# Mutating a minibinder against a Verrucomicrobiota peroxiredoxin

The target was a thioredoxin-dependent peroxiredoxin from Verrucomicrobiota, a member of an enzyme family that reduces peroxides.

Target sequence: MKLRTAFALVSFLTMALFSFAQPLSVGADAPVVTGTTETGDALSLGDVYARQPYTLVYFYPKADTPGCTAQGCSLRDAYEELLDKGVAIIGVSADKPAAQAKFKEKYNLPFTLIADADKQVIKAFGVPLMFGVAKRSAFLIKDGKIVWADHSASTSRQAEDVLKVLAAQ

Starting minibinder, 82 residues: DEKLKILEEIYEKIKKELKDDPVLKEFLFNMYEKAKEFYKEGIPIKDILKVFEKELKEIWPNPKDAKGIRKFLRLVKEKIVN

Predicted structure:
């Protein structure tokens, strides 16, 4: 039967498409790196972690695409509830500042977007890059440590997933 | 190698069409370089395309996104595989 052999080849080639990456897991120190915001300003993630009890850092392939829009809008629509639960939100992609700013304005996203064209934040979290775009991922940070990681984050259910994790804390 | 020449011709065509989209230009370049790498390792173009098409759908499930990348894969399939 050729189906099992074809499935194994597809799985092997899929793993070979991503850059070498070791995504951070629960218990790891949250990276203290500086990113560039959608306005072109420098932002220390360490400063963000200090502002709220929790920080959600999420990653997406490209601004203003249907999946990335659904993910961002999910978080936007739950923003007040997440803020009341002490969660700061940072979105990250390899887009330049102008593209992130346009994305944020178009969909009224109330949180900071990191324009990680140099991939520094992406690499610090160990998020796989496929042909220069970040794999959709999400990390919840408390007290400078990863307390939850989803290395294949959802889109429209992103806020629901985070709220479930918070309820179990 | 005739397939590598065709692959390069398609790459150059699509690269020109992408204009001012640096994310998609980088994506196309890396995808093209990986396709060459896999092919030189002996993997059939048909199997390379199956993997690229699968992963492209996961990144951009909406067919309106990444039209240039989709066109690259379609042309490679038409000219090399079919």
């Amino acid at each position: 039967m050729k189906l099992r052999t074809a499935f194994a080849l597809v799985s092997f080639l899929t793993m070979a498409l991503f850059s070498f990456a070791q995504p951070l897991s629960v218990g790891a120190d949250a990276p203290v790196v500086t990113g560039t915001t959608e306005t072109g300003d420098a932002l220390s993630l360490g400063d963000v972690y200090a502002r709220q009890p929790y920080t959600l850092v999420y990653f997406y392939p490209k601004a203003d695409t249907p999946g990335c829009t659904a993910q961002g809008c999910s978080l936007r629509d739950a923003y007040e509830e997440l803020l009341d639960k002490g969660v700061a939100i940072i979105g990250v992609s390899a887009d330049k500042p102008a593209a992130q700013a346009k994305f944020k304005e178009k969909y009224n996203l109330p949180f900071t977007l990191i324009a990680d064209a140099d991939k520094q934040v992406i690499k610090a979290f160990g998020v796989p890059l496929m042909f220069g775009v970040a794999k959709r991922s999400a990390f919840l940070i408390k007290d400078g440590k990863i307390v939850w990681a989803d290395h294949s984050a959802s889109t429209s259910r992103q806020a629901e997933d985070v709220l479930k994790v918070l309820a179990a804390q | 190698d005739e397939k590598l020449k065709i692959l390069e011709e398609i790459y150059e065509k699509i690269k020109k069409e992408l204009k001012d989209d640096p994310v998609l230009k980088e994506f196309l370049f890396n995808m093209y370089e990986k396709a060459k790498e896999f092919y030189k390792e002996g993997i059939p173009i048909k199997d390379i395309l199956k993997v690229f098409e699968k992963e492209l759908k996961e990144i951009w499930p909406n067919p309106k996104d990444a039209k240039g990348i989709r066109k690259f894969l379609r042309l490679v399939k038409e000219k090399i595989v079919n």

The site combined a hydrophobic helix on the target, carrying L9, V10, L13, T14 and L17, with neighbouring surfaces around P61–P66, K119 and M130–V133. The binder met it with its second and third helices and their adjoining loops. All structures and binding effects described here were computed, and none was measured in a laboratory.

## D47L/W60F

Against the starting design, D47L/W60F was predicted to bind far more strongly. Binder position 47, in the third helix, lay against target L9 before and after, but leucine offered that greasy neighbour a hydrocarbon in place of a carboxylate. In the loop beyond, W60 had touched target V133, whereas the smaller F60 settled against P61 and K62. Either mutation could have contributed, and the pair became the current lead.

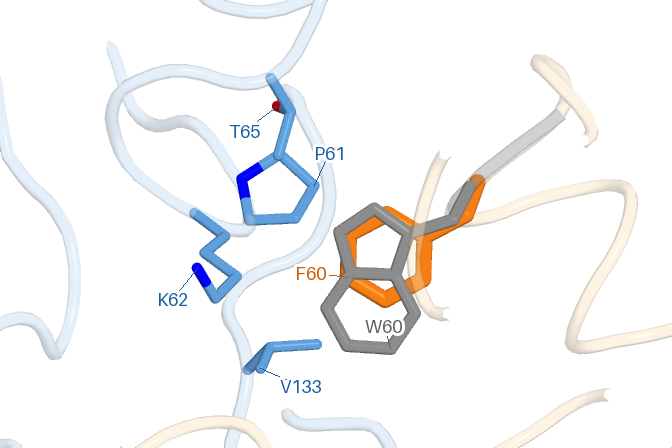
W60F beside target P61, K62, T65 and V133, with the old side chain gray, the new one orange and target residues blue. Only one of the repeated predictions is pictured each time, with dashes for its possible hydrogen bonds; the text follows the consensus of the predictions, so the two can differ.

## E26W

When E26W was introduced, the computed verdict was a large impairment. E26, in the binder's second helix, had formed a salt bridge with target K119, and the mutant could not be placed reliably on the target. Tryptophan brought bulk and removed the charge, either of which might have been responsible.

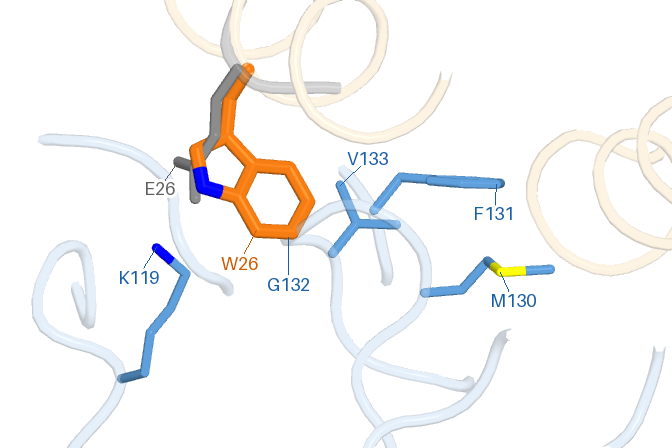
E26W laid onto the earlier design's pose, near target K119 and M130–V133.

## L24Y

With L24Y, the binder ended up binding better in the prediction. Both side chains, near the start of the second helix, rested against target K62. An aromatic ring can give a lysine's long aliphatic stem a broad face to lie on, which may explain the gain. The current lead now included Y24.

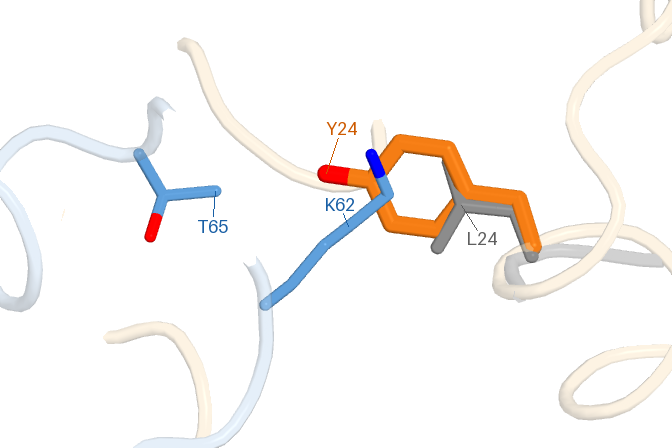
L24Y beside target K62 and T65.

## M31I

Modelled binding was greatly diminished by M31I. Isoleucine still touched target F131 from the second helix, as methionine had, but binder F60 lost its contact with target P61. The rigid, β-branched side chain perhaps fitted less easily than flexible methionine and disturbed the seating nearby.

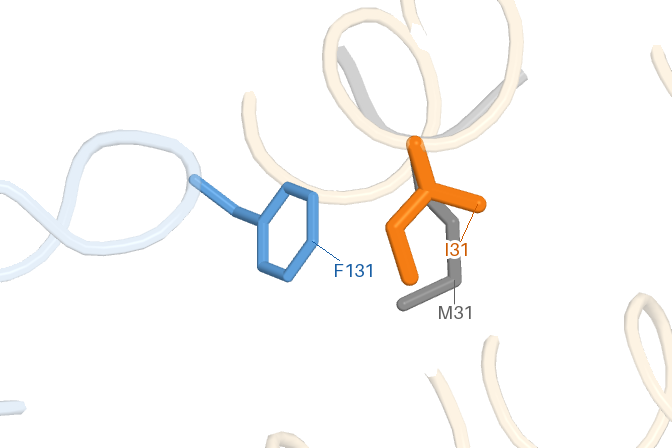
M31I beside target F131.

## M31S/E55M

In the presence of M31S/E55M, predicted binding appeared reduced. Serine still reached target F131, though with little hydrophobic surface to offer. In the third helix, M55 kept the glutamate's contacts with target L17 and M130 and exchanged T14 for F131. Binder K34 also gained F131, and V51 and K54 gained T14, while F38 lost A16. The extra contacts brought no net benefit, and the cost could not be assigned to either mutation.

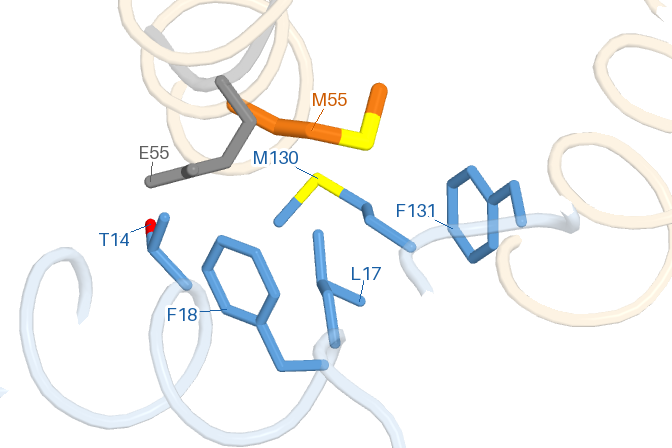
E55M among target T14, L17, F18, M130 and F131.

## D21E/D65K

As far as predicted binding went, D21E/D65K was severely detrimental, leaving no trustworthy model of the complex. Both were binder loop residues: D21 had formed a salt bridge with target K62, and D65 had rested on T65. Lengthening the first could have spoiled the bridge's geometry, and reversing the second put a positive charge near the same lysine-bearing loop. Their effects were not separated.

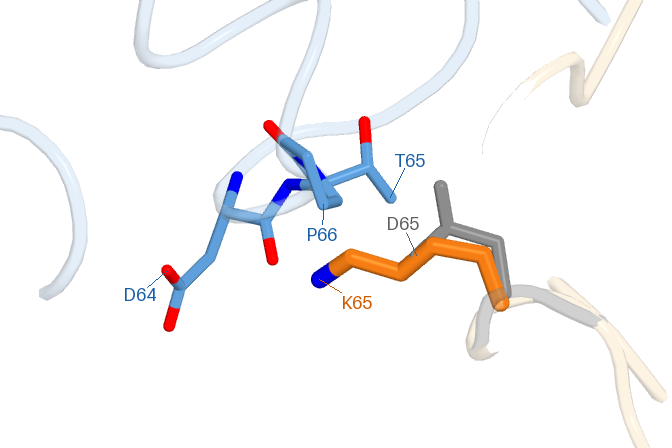
D65K laid onto the earlier design's pose, near target D64, T65 and P66.

## E26D/I43F

Compared with the current lead, E26D/I43F was predicted to be weaker. The shorter D26 kept the salt bridge to target K119, and F43, in the loop between the second and third helices, extended isoleucine's contact with L13 to L9 and F12. However, binder N30 lost its hydrogen bond to the backbone of target F131. Either the shorter acid or the larger ring might have shifted the binder enough to break it.

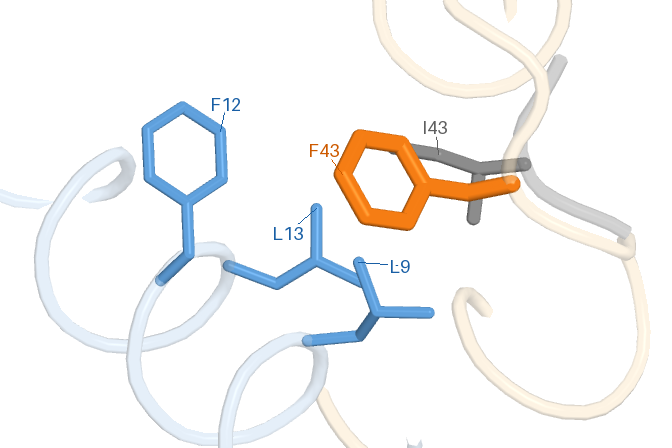
I43F against target L9, F12 and L13.

## L47E/F60T

Introducing L47E/F60T brought a large computed impairment and no dependable pose. Binder L47 had covered target L9 and L13, and F60 had lain on P61 and K62. Placing a charge against the hydrophobic helix while replacing the ring with a small polar side chain plausibly weakened two separate parts of the interface.

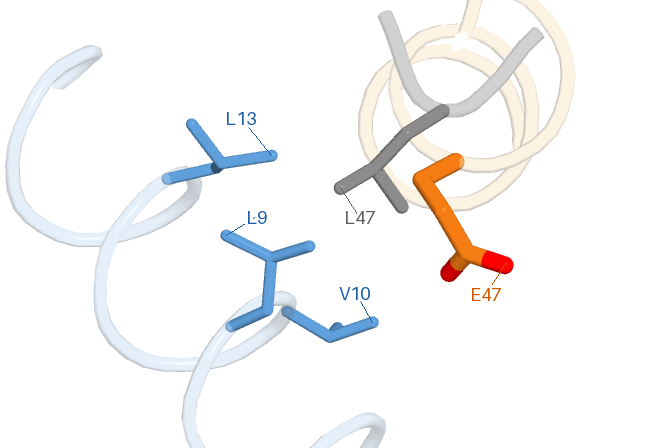
L47E near target L9, V10 and L13.

## Y24Q

As for Y24Q, the binder was expected to bind much worse, and its position on the target became uncertain. Y24 had lain against target K62. Since leucine had been workable here and tyrosine better, the lysine seemed to need a substantial nonpolar surface, which glutamine's flexible amide could not supply.

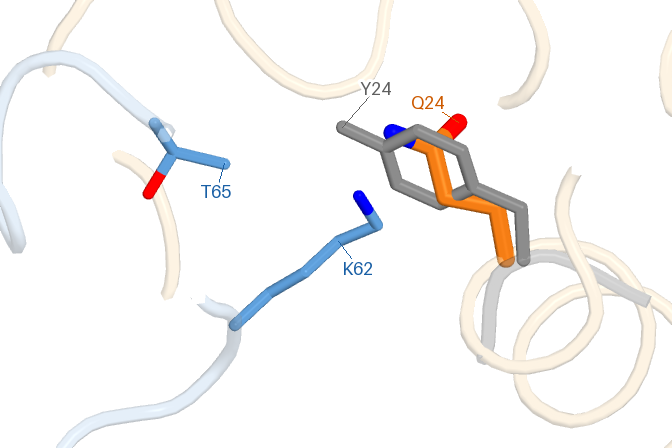
Y24Q near target K62 and T65.

## L47D

Predicted binding was diminished by L47D alone. The restored aspartate touched target L9 but gave up leucine's contact with L13. Along the same binder helix, V51 lost target L17, and E55 exchanged M130 for F18. This reversion supported a contribution from leucine to the earlier D47L/W60F gain, probably through better coverage of the hydrophobic helix.

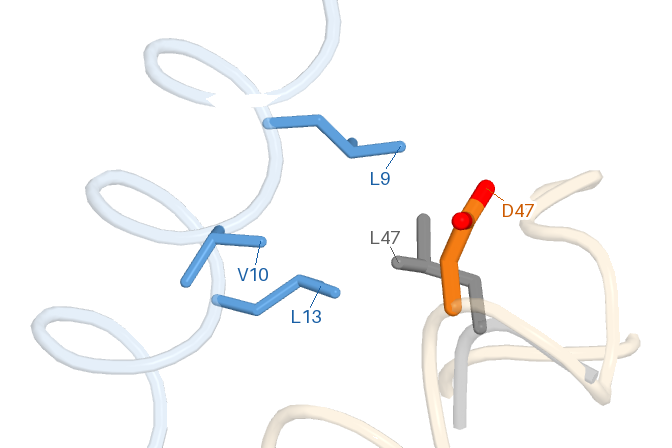
L47D beside target L9, V10 and L13.

## E26Q

With E26Q present, modelled binding appeared greatly weakened. The salt bridge to target K119 disappeared, and glutamine only grazed F131. Binder V51 also lost target L17, while E55 gained F18. Because glutamine is nearly the same size as glutamate, this pointed to the charge as the important feature, consistent with the tryptophan result.

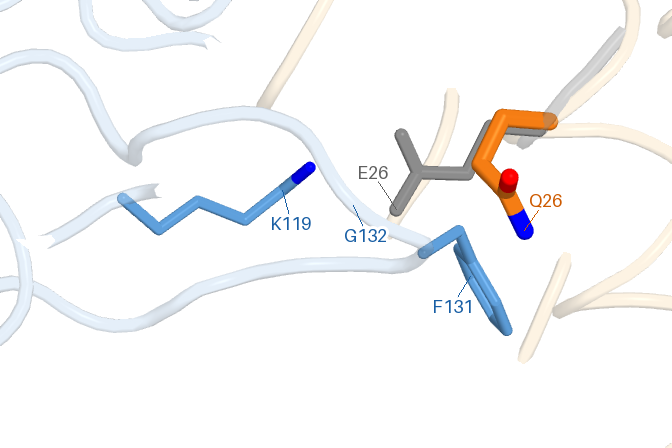
E26Q near target K119, F131 and G132.

## I59A/N62D

For predicted binding, I59A/N62D was beneficial. At the end of the binder's third helix, I59 had touched target P61, M130 and V133, whereas alanine kept only M130. Loop residue 62 stayed on target P66. Around them, binder E58 gained M130, E55 traded M130 for F18 and F131, F38 lost A16 and F60 lost P61. The smaller side chain may have let the helix reseat, or the new charge may have helped. Both mutations were carried into the current lead.

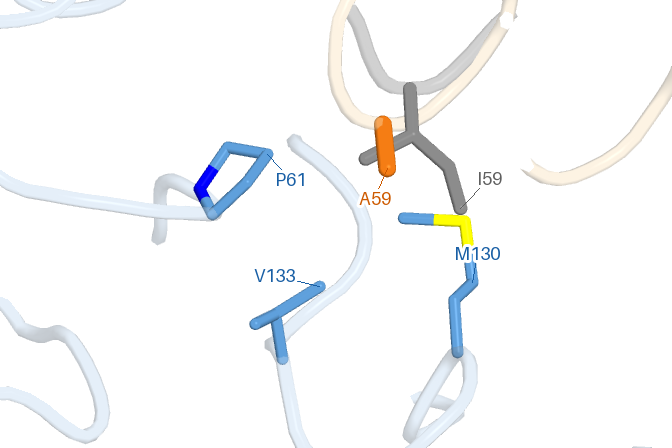
I59A beside target P61, M130 and V133.

## L47D/P63E

Set against the updated lead, L47D/P63E was computed to be weaker. Binder L47 had spanned target L9, V10 and L13, but aspartate reached only L9, although F38 regained A16. Loop position 63 made no persistent target contact as either residue. The loss resembled that from L47D alone, without excluding an effect of P63E.

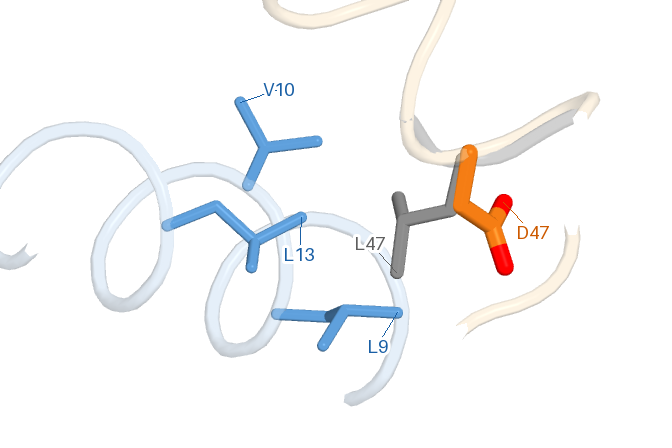
L47D beside target L9, V10 and L13.

## L18I/K19E

When L18I/K19E was introduced, the prediction was essentially unchanged. Neither binder loop position engaged the target consistently before or after, which probably explained why even a charge reversal mattered so little. The current lead was kept.

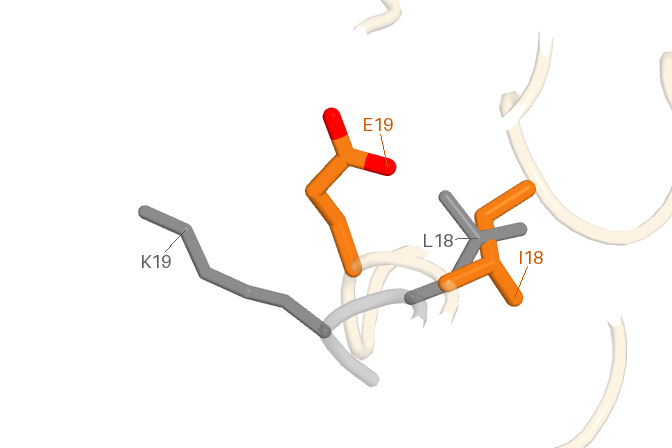
L18I and K19E, with no target residue close enough to be drawn.

## E41Q/V51A

With E41Q/V51A, the binder was predicted to bind about as well as before. Position 41, in the second helix, had no lasting target contact. V51 had rested on target V10 and L13, while alanine only brushed L13. The contacts did not explain why that loss was tolerated, and neither mutation was retained.

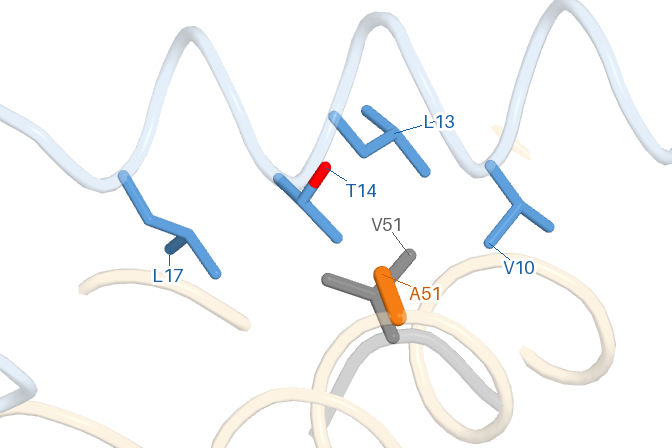
V51A near target V10, L13, T14 and L17.

## What the target asked of a binder

The best design carried L24Y/D47L/I59A/W60F/N62D. It had a confidently modelled interface and was predicted to bind far better than the start.

Final sequence: DEKLKILEEIYEKIKKELKDDPVYKEFLFNMYEKAKEFYKEGIPIKLILKVFEKELKEAFPDPKDAKGIRKFLRLVKEKIVN

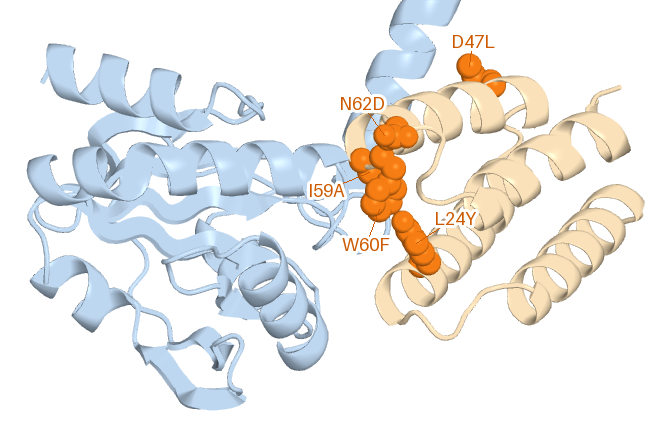
The final complex, with the target pale blue, the binder pale orange and side chains that differ from the start as orange spheres.

The predictions favored a hydrophobic side chain at binder position 47, where leucine covered target L9, V10 and L13, and an acid at 26, preferably the original glutamate, to pair with K119. Target K62 was best served by tyrosine at 24, accompanied by the D21 salt bridge and the F60 ring. Target F131 sat among binder F27, N30, M31, K34, F52 and E55, with methionine preferred to isoleucine at 31 and N30 bonding to the backbone. A59 and D62 were favored as a pair, in a model where binder E58 touched target M130 and formed a salt bridge with K135.

The changes to avoid, by these predictions, were an acid at 47, loss of the charge at 26, glutamine at 24, isoleucine at 31 and the D21E/D65K combination. Positions 18, 19, 41 and 51 tolerated the paired mutations tried. Additional contacts alone did not ensure stronger predicted binding, so the models favored matching each side chain's charge and shape to its target neighbour.